The site addressed here, on a tRNA-specific adenosine deaminase from Verrucomicrobiota, poses a problem of mixed chemistry. Hydrophobic side chains lie among acidic and basic ones, so a binder must cover nonpolar surface without leaving buried polar groups unpaired. The binder is a nanobody, numbered sequentially along its chain, as is the target. Every structure and binding outcome below is predicted from modelled complexes, and none is measured.

Target sequence, possibly a single domain of the enzyme: MQTTRKPAPECPFEKRFPSQLLRDDTFFMTLAYNQAIDAWRRGEVPVGAVIEREGEIVALAHNTVENSRDPTAHAELLAITQAARALGDWRLEGCTLYVTKEPCPMCSGAVLMSRLKRVCYAVRDPKMGCLGGASDLNAIPTINHHLEISAGEIMEEDCRVLLQTFFRLKR

Starting nanobody: EVQLVESGGGLVQAGESLRLSCAASGSEAEFVNMGWYRQPPGKQREGVAAIVIEGVIIYAESVKGRFAISKANAKNTVYLQMNSLRPEDTAVYYCKVFVRGNTYWGQGTQVTVSS

The two are predicted to dock like this:
């Protein structure tokens, strides 16, 4: 028996049921938030991601780095793979990614390579974020694809509290 | 060509139950995002319940705890069990499916709940 691992603290937050009258930014970010809760419940950093196209959900994923023993198993990367499979095309044209935390350098590059139309992230990451936080890969003038970016406009406080509480309790 | 066969609607009393079904066919690609929308009299169409990618289930708040959605993957069939029905559940219920980048709608089935 290994004594160096502790079970994840119980998540004090509950999943939410978004309005079904309109699938707007809040609808999709709420689904990403619910995925982040699933990540917490599995002992992962609570980051969730959703990809939509024209109102259809083509990806729902959360961080699985610890459980997969895979340093690249970030919510965004897993979501991109799911969306490509669901659409039958590696190019995610017309798609919007909703993610509870600003993408890191790896995920920011993956998002650009996927040809996503737009990224909406809730919590800025001034340390590791690469879509406006620590750096902005989208601002490279020579790249042949650029994203629309919405930062911190949808459910920022809810997602921030989720992350902060996780790290406070995980100590 | 994608085809949707809906069944199970009808007239019931408040508090009773109905079960809707929707069988999808006509594509070799995986049918994802299968579920139900409804259009109440004089109102806009609204989402009710869906099973979306990775098996995630979404419910409208107004039906949570009363309705249950399930899927028989081998038959590409989605079911909506509607319990404790109320007059405000009266609507035309539409099956919706998503496959290979396209959305398809059923013809709709009437559910009427009398008080």
């Amino acid at each position: 028996m290994q004594t160096t691992r502790k079970p994840a603290p119980e998540c004090p937050f509950e999943k939410r049921f978004p309005s079904q009258l309109l699938r707007d930014d809040t609808f999709f970010m709420t689904l990403a938030y619910n995925q982040a809760i699933d990540a917490w419940r599995r002992g992962e950093v609570p980051v969730g991601a959703v990809i939509e196209r024209e109102g259809e959900i083509v990806a729902l994923a959360h961080n699985t780095v610890e459980n997969s023993r895979d340093p690249t198993a970030h919510a965004e990367l897993l979501a991109i793979t799911q969306a490509a499979r669901a659409l039958g095309d590696w190019r995610l044209e017309g798609c919007t990614l909703y993610v509870t935390k600003e993408p890191c350098p790896m995920c920011s590059g993956a998002v650009l390579m996927s040809r996503l139309k737009r990224v909406c992230y809730a919590v800025r990451d001034p340390k590791m974020g690469c879509l406006g936080g620590a750096s902005d890969l989208n601002a490279i003038p020579t790249i042949n694809h650029h994203l629309e970016i919405s930062a911190g406009e949808i459910m920022e406080e809810d997602c921030r509290v989720l992350l902060q509480t996780f790290f406070r309790l995980k100590r | 060509e994608v085809q949707l066969v809906e069944s199970g609607g009808g007239l019931v009393q408040a508090g009773e139950s109905l079960r809707l079904s929707c069988a999808a066919s006509g594509s070799e690609a995986e049918f994802v995002n299968m579920g139900w929308y409804r259009q109440p009299p004089g109102k806009q169409r609204e989402g009710v319940a869906a099973i979306v990618i990775e098996g995630v289930i979404i419910y409208a708040e107004s039906v949570k705890g009363r309705f249950a959605i399930s899927k028989a993957n081998a038959k590409n069939t989605v079911y909506l069990q509607m319990n404790s029905l109320r007059p405000e559940d009266t609507a035309v219920y539409y099956c919706k499916v998503f496959v290979r980048g396209n959305t398809y709608w059923g013809q709709g089935t009437q559910v009427t709940v009398s008080s």

The nanobody meets a target strand running from E56 to L60, along with nearby helices and loops. Mutations always refer to the binder, and each candidate is made from the running best, initially the starting design.

## Candidate 1: E54W + I58H + F98H

For the E54W + I58H + F98H variant, binding to the target probably deteriorates sharply. Originally, E54 and I58 in CDR2 rest against target Q82 and L31, respectively, while F98 in CDR3 covers target E56 and V58. The variant has no reliable modelled pose, so its contacts cannot be read, nor any one mutation blamed.

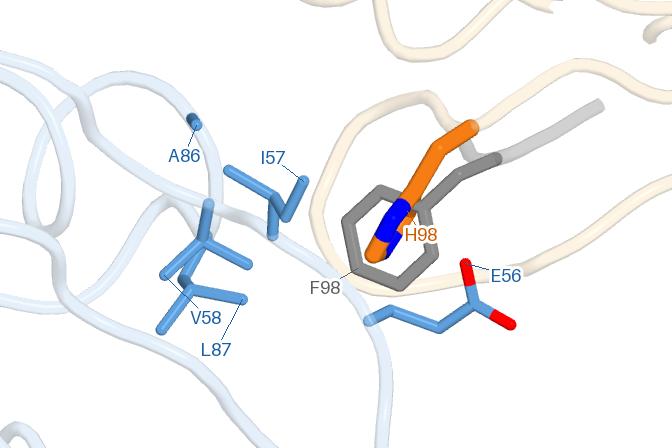
F98H is shown near target E56, V58 and L87, with the old side chain gray, the new one orange and target residues blue. In every panel, a dashed line is a polar contact in that particular model; the text follows the consensus of the predictions, so the two can differ.

## Candidate 2: V52L + I53L + Y59V

The CDR2 set V52L + I53L + Y59V is predicted to underperform the running best. L52 adds target L60 to its contact with target I57, but whereas I53 lies across target V58, A59, L60 and Q82, L53 keeps only V58. V59 grazes target F17 but no longer Q20, and binder I58 loses target L31. Reduced packing at position 53 is a plausible cause, though not an isolated one.

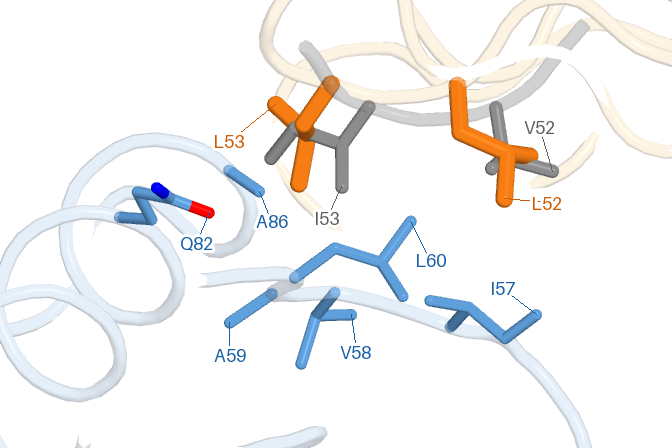
I53L and V52L are shown beside target I57, V58, A59, L60 and Q82.

## Candidate 3: V52I + E54Y + F98N

Swapped into the running best, V52I + E54Y + F98N is expected to impair binding severely. The original residues touch target I57, Q82, and E56 with V58, respectively, and the variant cannot be placed with confidence. It shares mutated positions 54 and 98 with the first candidate, which casts suspicion on both.

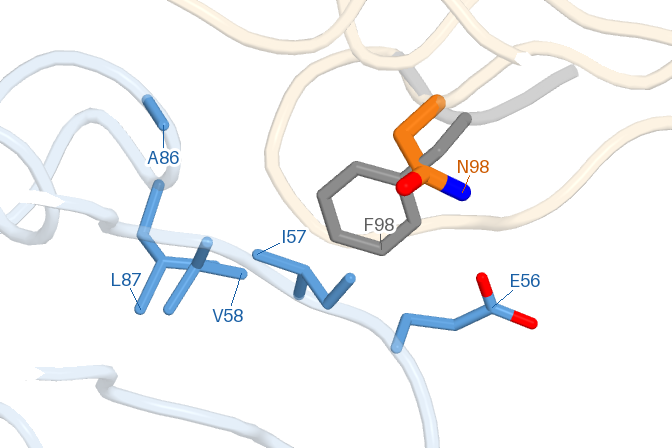
F98N is shown with target E56, I57, V58, A86 and L87.

## Candidate 4: F98I

On this prediction, F98I would make binding much weaker. The ring lying on target E56 and V58 gives way to a smaller, branched side chain, and no dependable pose remains. Since isoleucine is also hydrophobic, the size or flatness of the ring seems to matter.

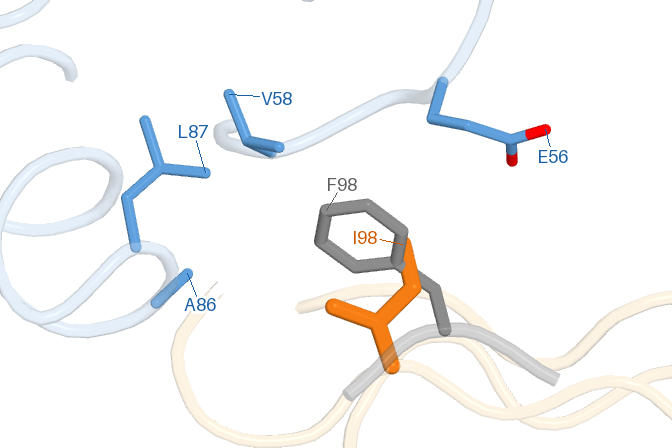
F98I is shown with target E56, V58, A86 and L87.

## Candidate 5: V52S + I58V + F98A

For the V52S + I58V + F98A variant, binding probably worsens greatly. Each mutation trims nonpolar surface, facing target I57, L31, and E56 with V58, respectively. The pose is again unresolved, and although loss of the ring might suffice, the effects cannot be separated.

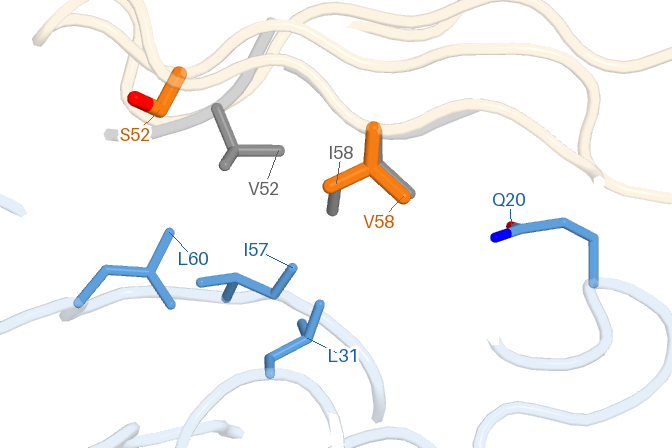
I58V and V52S are shown near target L31, I57 and L60, with the variant laid onto the earlier design's pose.

## Candidate 6: K96D

K96D falls behind the running best in predicted binding. K96, in CDR3, forms a salt bridge with target E56 while lying close to the like charge of target R23. D96 holds no stable contact, and the nanobody adopts a different pose. Reversing the charge might suit the arginine, but losing the pairing with E56 apparently costs more.

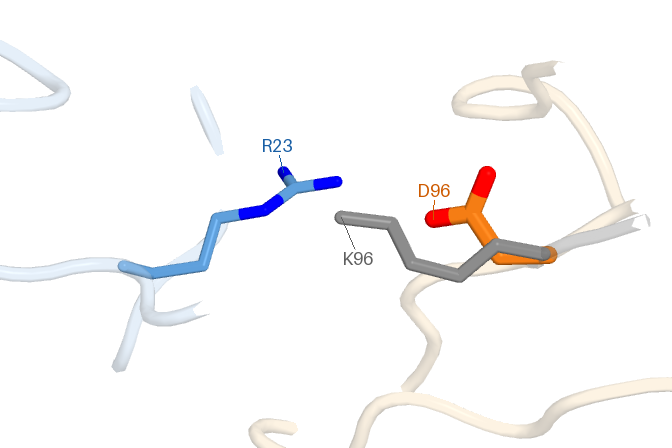
K96D is shown near target R23, with the old binder laid onto the new pose.

## Candidate 7: I58L

Introduced into the running best, I58L boosts predicted binding. I58 packs against target L31, whereas L58 lightly brushes target Q20, R23, F27, L31 and I57. Leucine branches farther from the backbone and may fit this recess more easily, although such faint contacts do not fully explain the gain. I58L is carried forward.

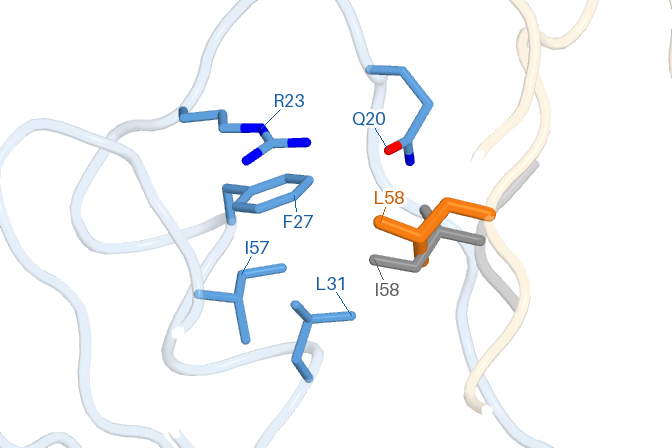
I58L is shown among target Q20, R23, F27, L31 and I57.

## Candidate 8: L58Y

By this prediction, L58Y would make binding far weaker. Tyrosine turns the light touches of leucine into firm packing against target Q20, L31 and I57, so the contacts alone do not account for the loss. The recess may accommodate a rigid ring and its hydroxyl only with strain.

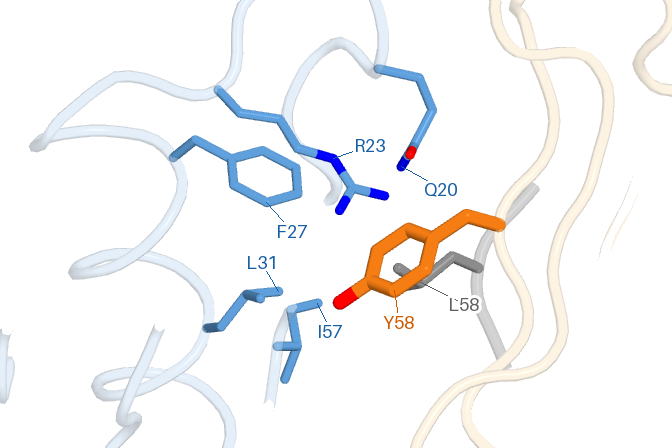
L58Y is shown among target Q20, R23, F27, L31 and I57.

## Candidate 9: F98Y

For the F98Y variant, binding probably stays about the same. F98 now rests on target L87 as well as E56 and V58, and tyrosine preserves these contacts. The ring appears to do the work, with the hydroxyl merely tolerated. The running best keeps F98.

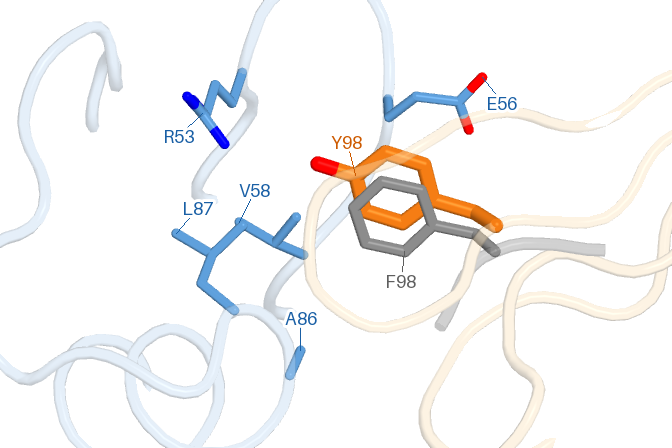
F98Y is shown with target R53, E56, V58 and L87.

## Candidate 10: K96H

K96H roughly matches the running best in predicted binding. Histidine replaces the salt bridge to target E56 with a hydrogen bond and avoids the like-charge approach to target R23. Taken with K96D, this suggests that E56 needs a compatible partner, though not necessarily a fully charged one. K96 stays.

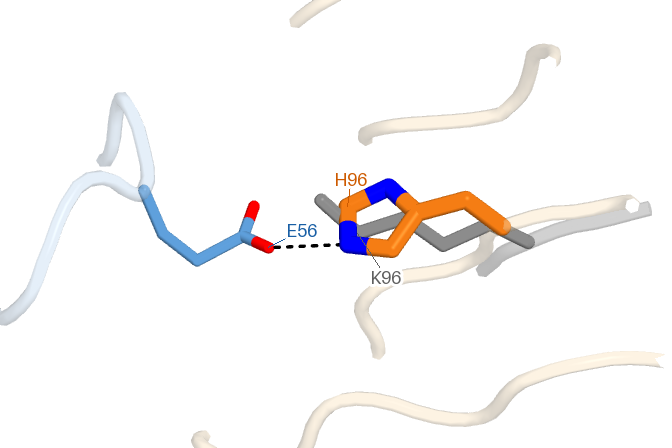
K96H is shown beside target E56.

## Candidate 11: F98N

Placed alone in the running best, F98N is expected to impair binding. Asparagine still touches target E56 but gives up V58 and L87. Hydrogen bonds also disappear between binder N33 and target E56, and between the binder's G101 backbone and target R53. The ring may therefore both cover nonpolar surface and steady neighbouring polar contacts.

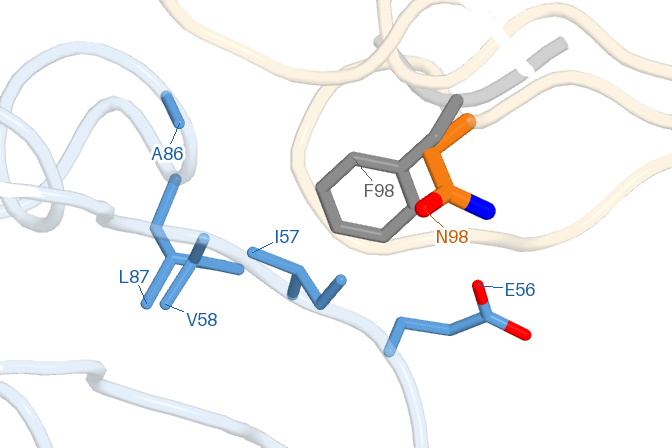
F98N is shown with target E56, I57, V58, A86 and L87.

## Candidate 12: E54Q + V56L + G101R

On this prediction, E54Q + V56L + G101R would make binding stronger. In CDR2, Q54 exchanges packing on target Q82 for a hydrogen bond to the backbone of target L60, plausibly using the donor that an amide supplies. The longer L56 reaches target L31 as well as L60. In CDR3, R101 keeps glycine's backbone hydrogen bond to target R53 and loses the one to A86, but packs against target L87 and forms a salt bridge with target D89.

Elsewhere, binder I53 gains target I57, binder L58 settles against target F27, and binder R100 bonds to the backbone of target R85. Binder N33 loses its hydrogen bonds to target E56 and the I57 backbone. Each mutation is chemically reasonable, but none can take individual credit, and all three are carried forward.

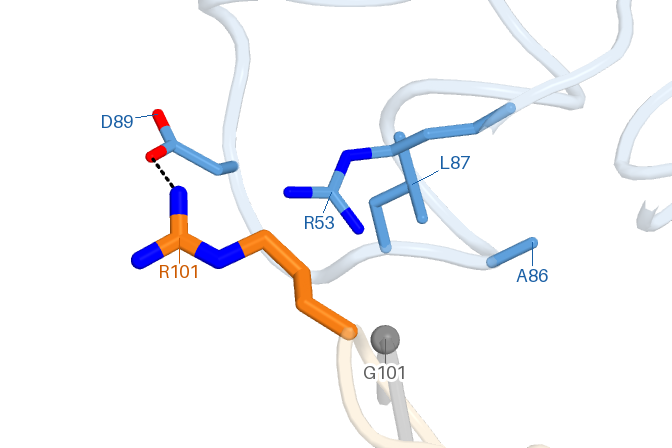
G101R is shown with target R53, A86, L87 and D89.

## Candidate 13: N33L

For the N33L variant, binding probably deteriorates markedly. N33, in CDR1, now only skims target E56 and I57, yet leucine leaves no trustworthy pose. Its earlier hydrogen bonds suggest that a small polar group is needed against this strand.

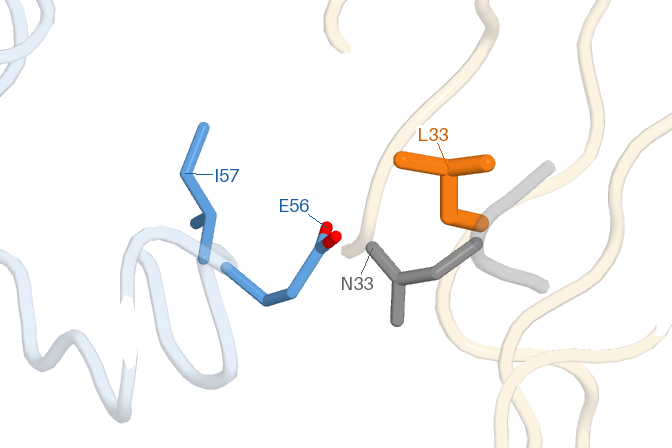
N33L is shown beside target E56 and I57.

## Candidate 14: N33F

N33F is predicted to fall far short of the running best. A bulky ring replaces the amide beside target E56 and I57, and the complex again cannot be modelled confidently. Both replacements add nonpolar bulk and remove hydrogen-bonding groups, so crowding and lost polarity remain alternative explanations.

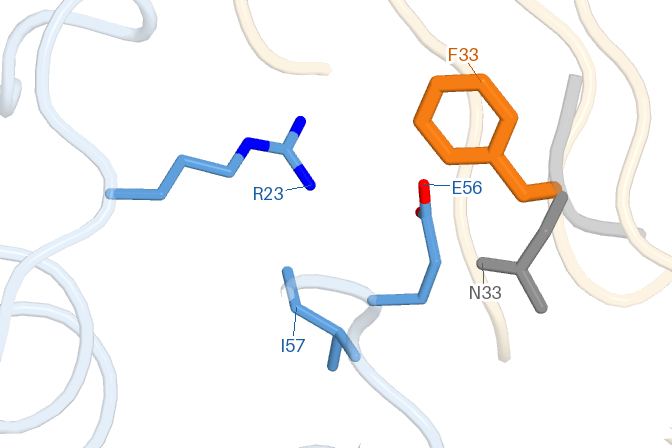
N33F is shown near target R23, E56 and I57.

## Candidate 15: T103S

Swapped into the running best, T103S improves predicted binding. Threonine and serine at this CDR3 position both make only glancing contact with target E56, so direct contacts do not explain the gain. Binder K96 is no longer close to target R23, and removing the methyl group may permit an adjustment that eases their repulsion. That inference is tentative, since K96H also avoids the repulsion without benefit. T103S is carried forward.

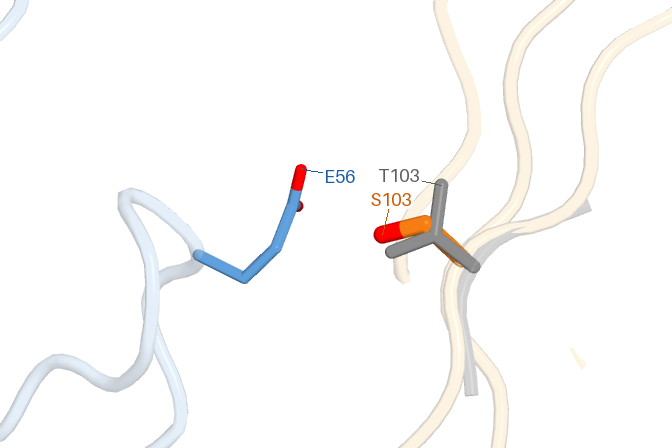
T103S is shown beside target E56.

## Candidate 16: F98Y

On this prediction, F98Y would leave binding essentially no different. Both rings lie against target E56 and L87, and tyrosine adds a hydrogen bond to target R53. That bond may only repay the cost of removing water from the hydroxyl. F98 is retained.

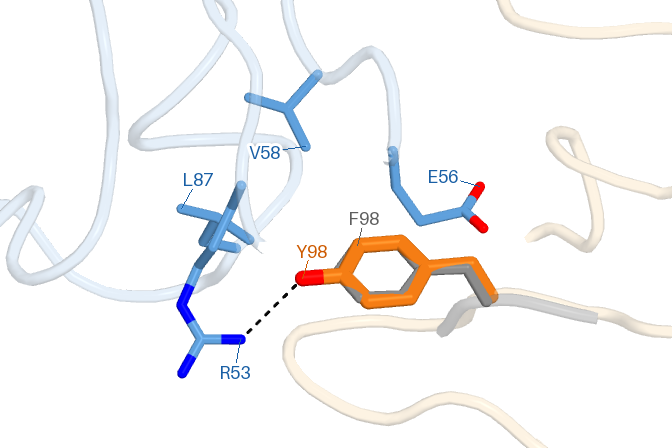
F98Y is shown with target R53, E56, V58 and L87.

## What the target asks of a binder

The best design overall is candidate 15, which carries E54Q + V56L + I58L + G101R + T103S. Its modelled interface is confident, and its predicted binding is far better than that of the starting design.

Final nanobody: EVQLVESGGGLVQAGESLRLSCAASGSEAEFVNMGWYRQPPGKQREGVAAIVIQGLILYAESVKGRFAISKANAKNTVYLQMNSLRPEDTAVYYCKVFVRRNSYWGQGTQVTVSS

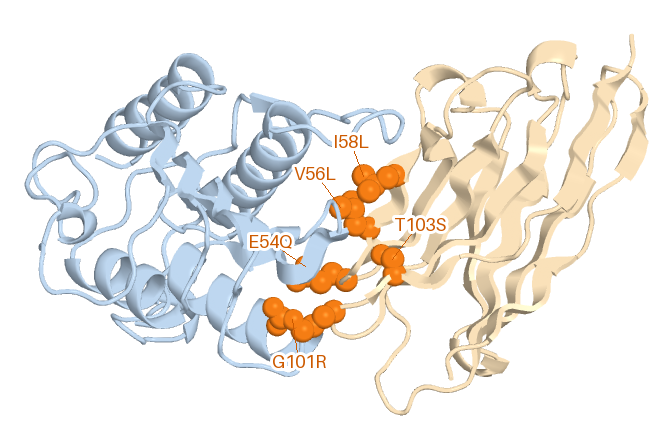
The whole final complex is shown with the target pale blue, the binder pale orange and side chains that differ from the start as orange spheres.

In CDR2, the predictions favor aliphatic side chains, with V52 and I53 along the target strand from I57 to L60, L56 against target L31 and L60, and L58 against target F27. In CDR3, they favor phenylalanine or tyrosine at position 98, over target E56 and L87, lysine or histidine at 96 to pair with E56, and serine over threonine at 103. Binder N33, which bonds to the backbone of target I57 in the final model, is best kept small and polar.

Binder Q54 at the target's L60 backbone and binder R101 at target D89 are also favored, although they and L56 are supported only as a group. The predictions argue against tyrosine at 58, aspartate at 96, nonpolar bulk at 33 and loss of the phenyl ring at 98.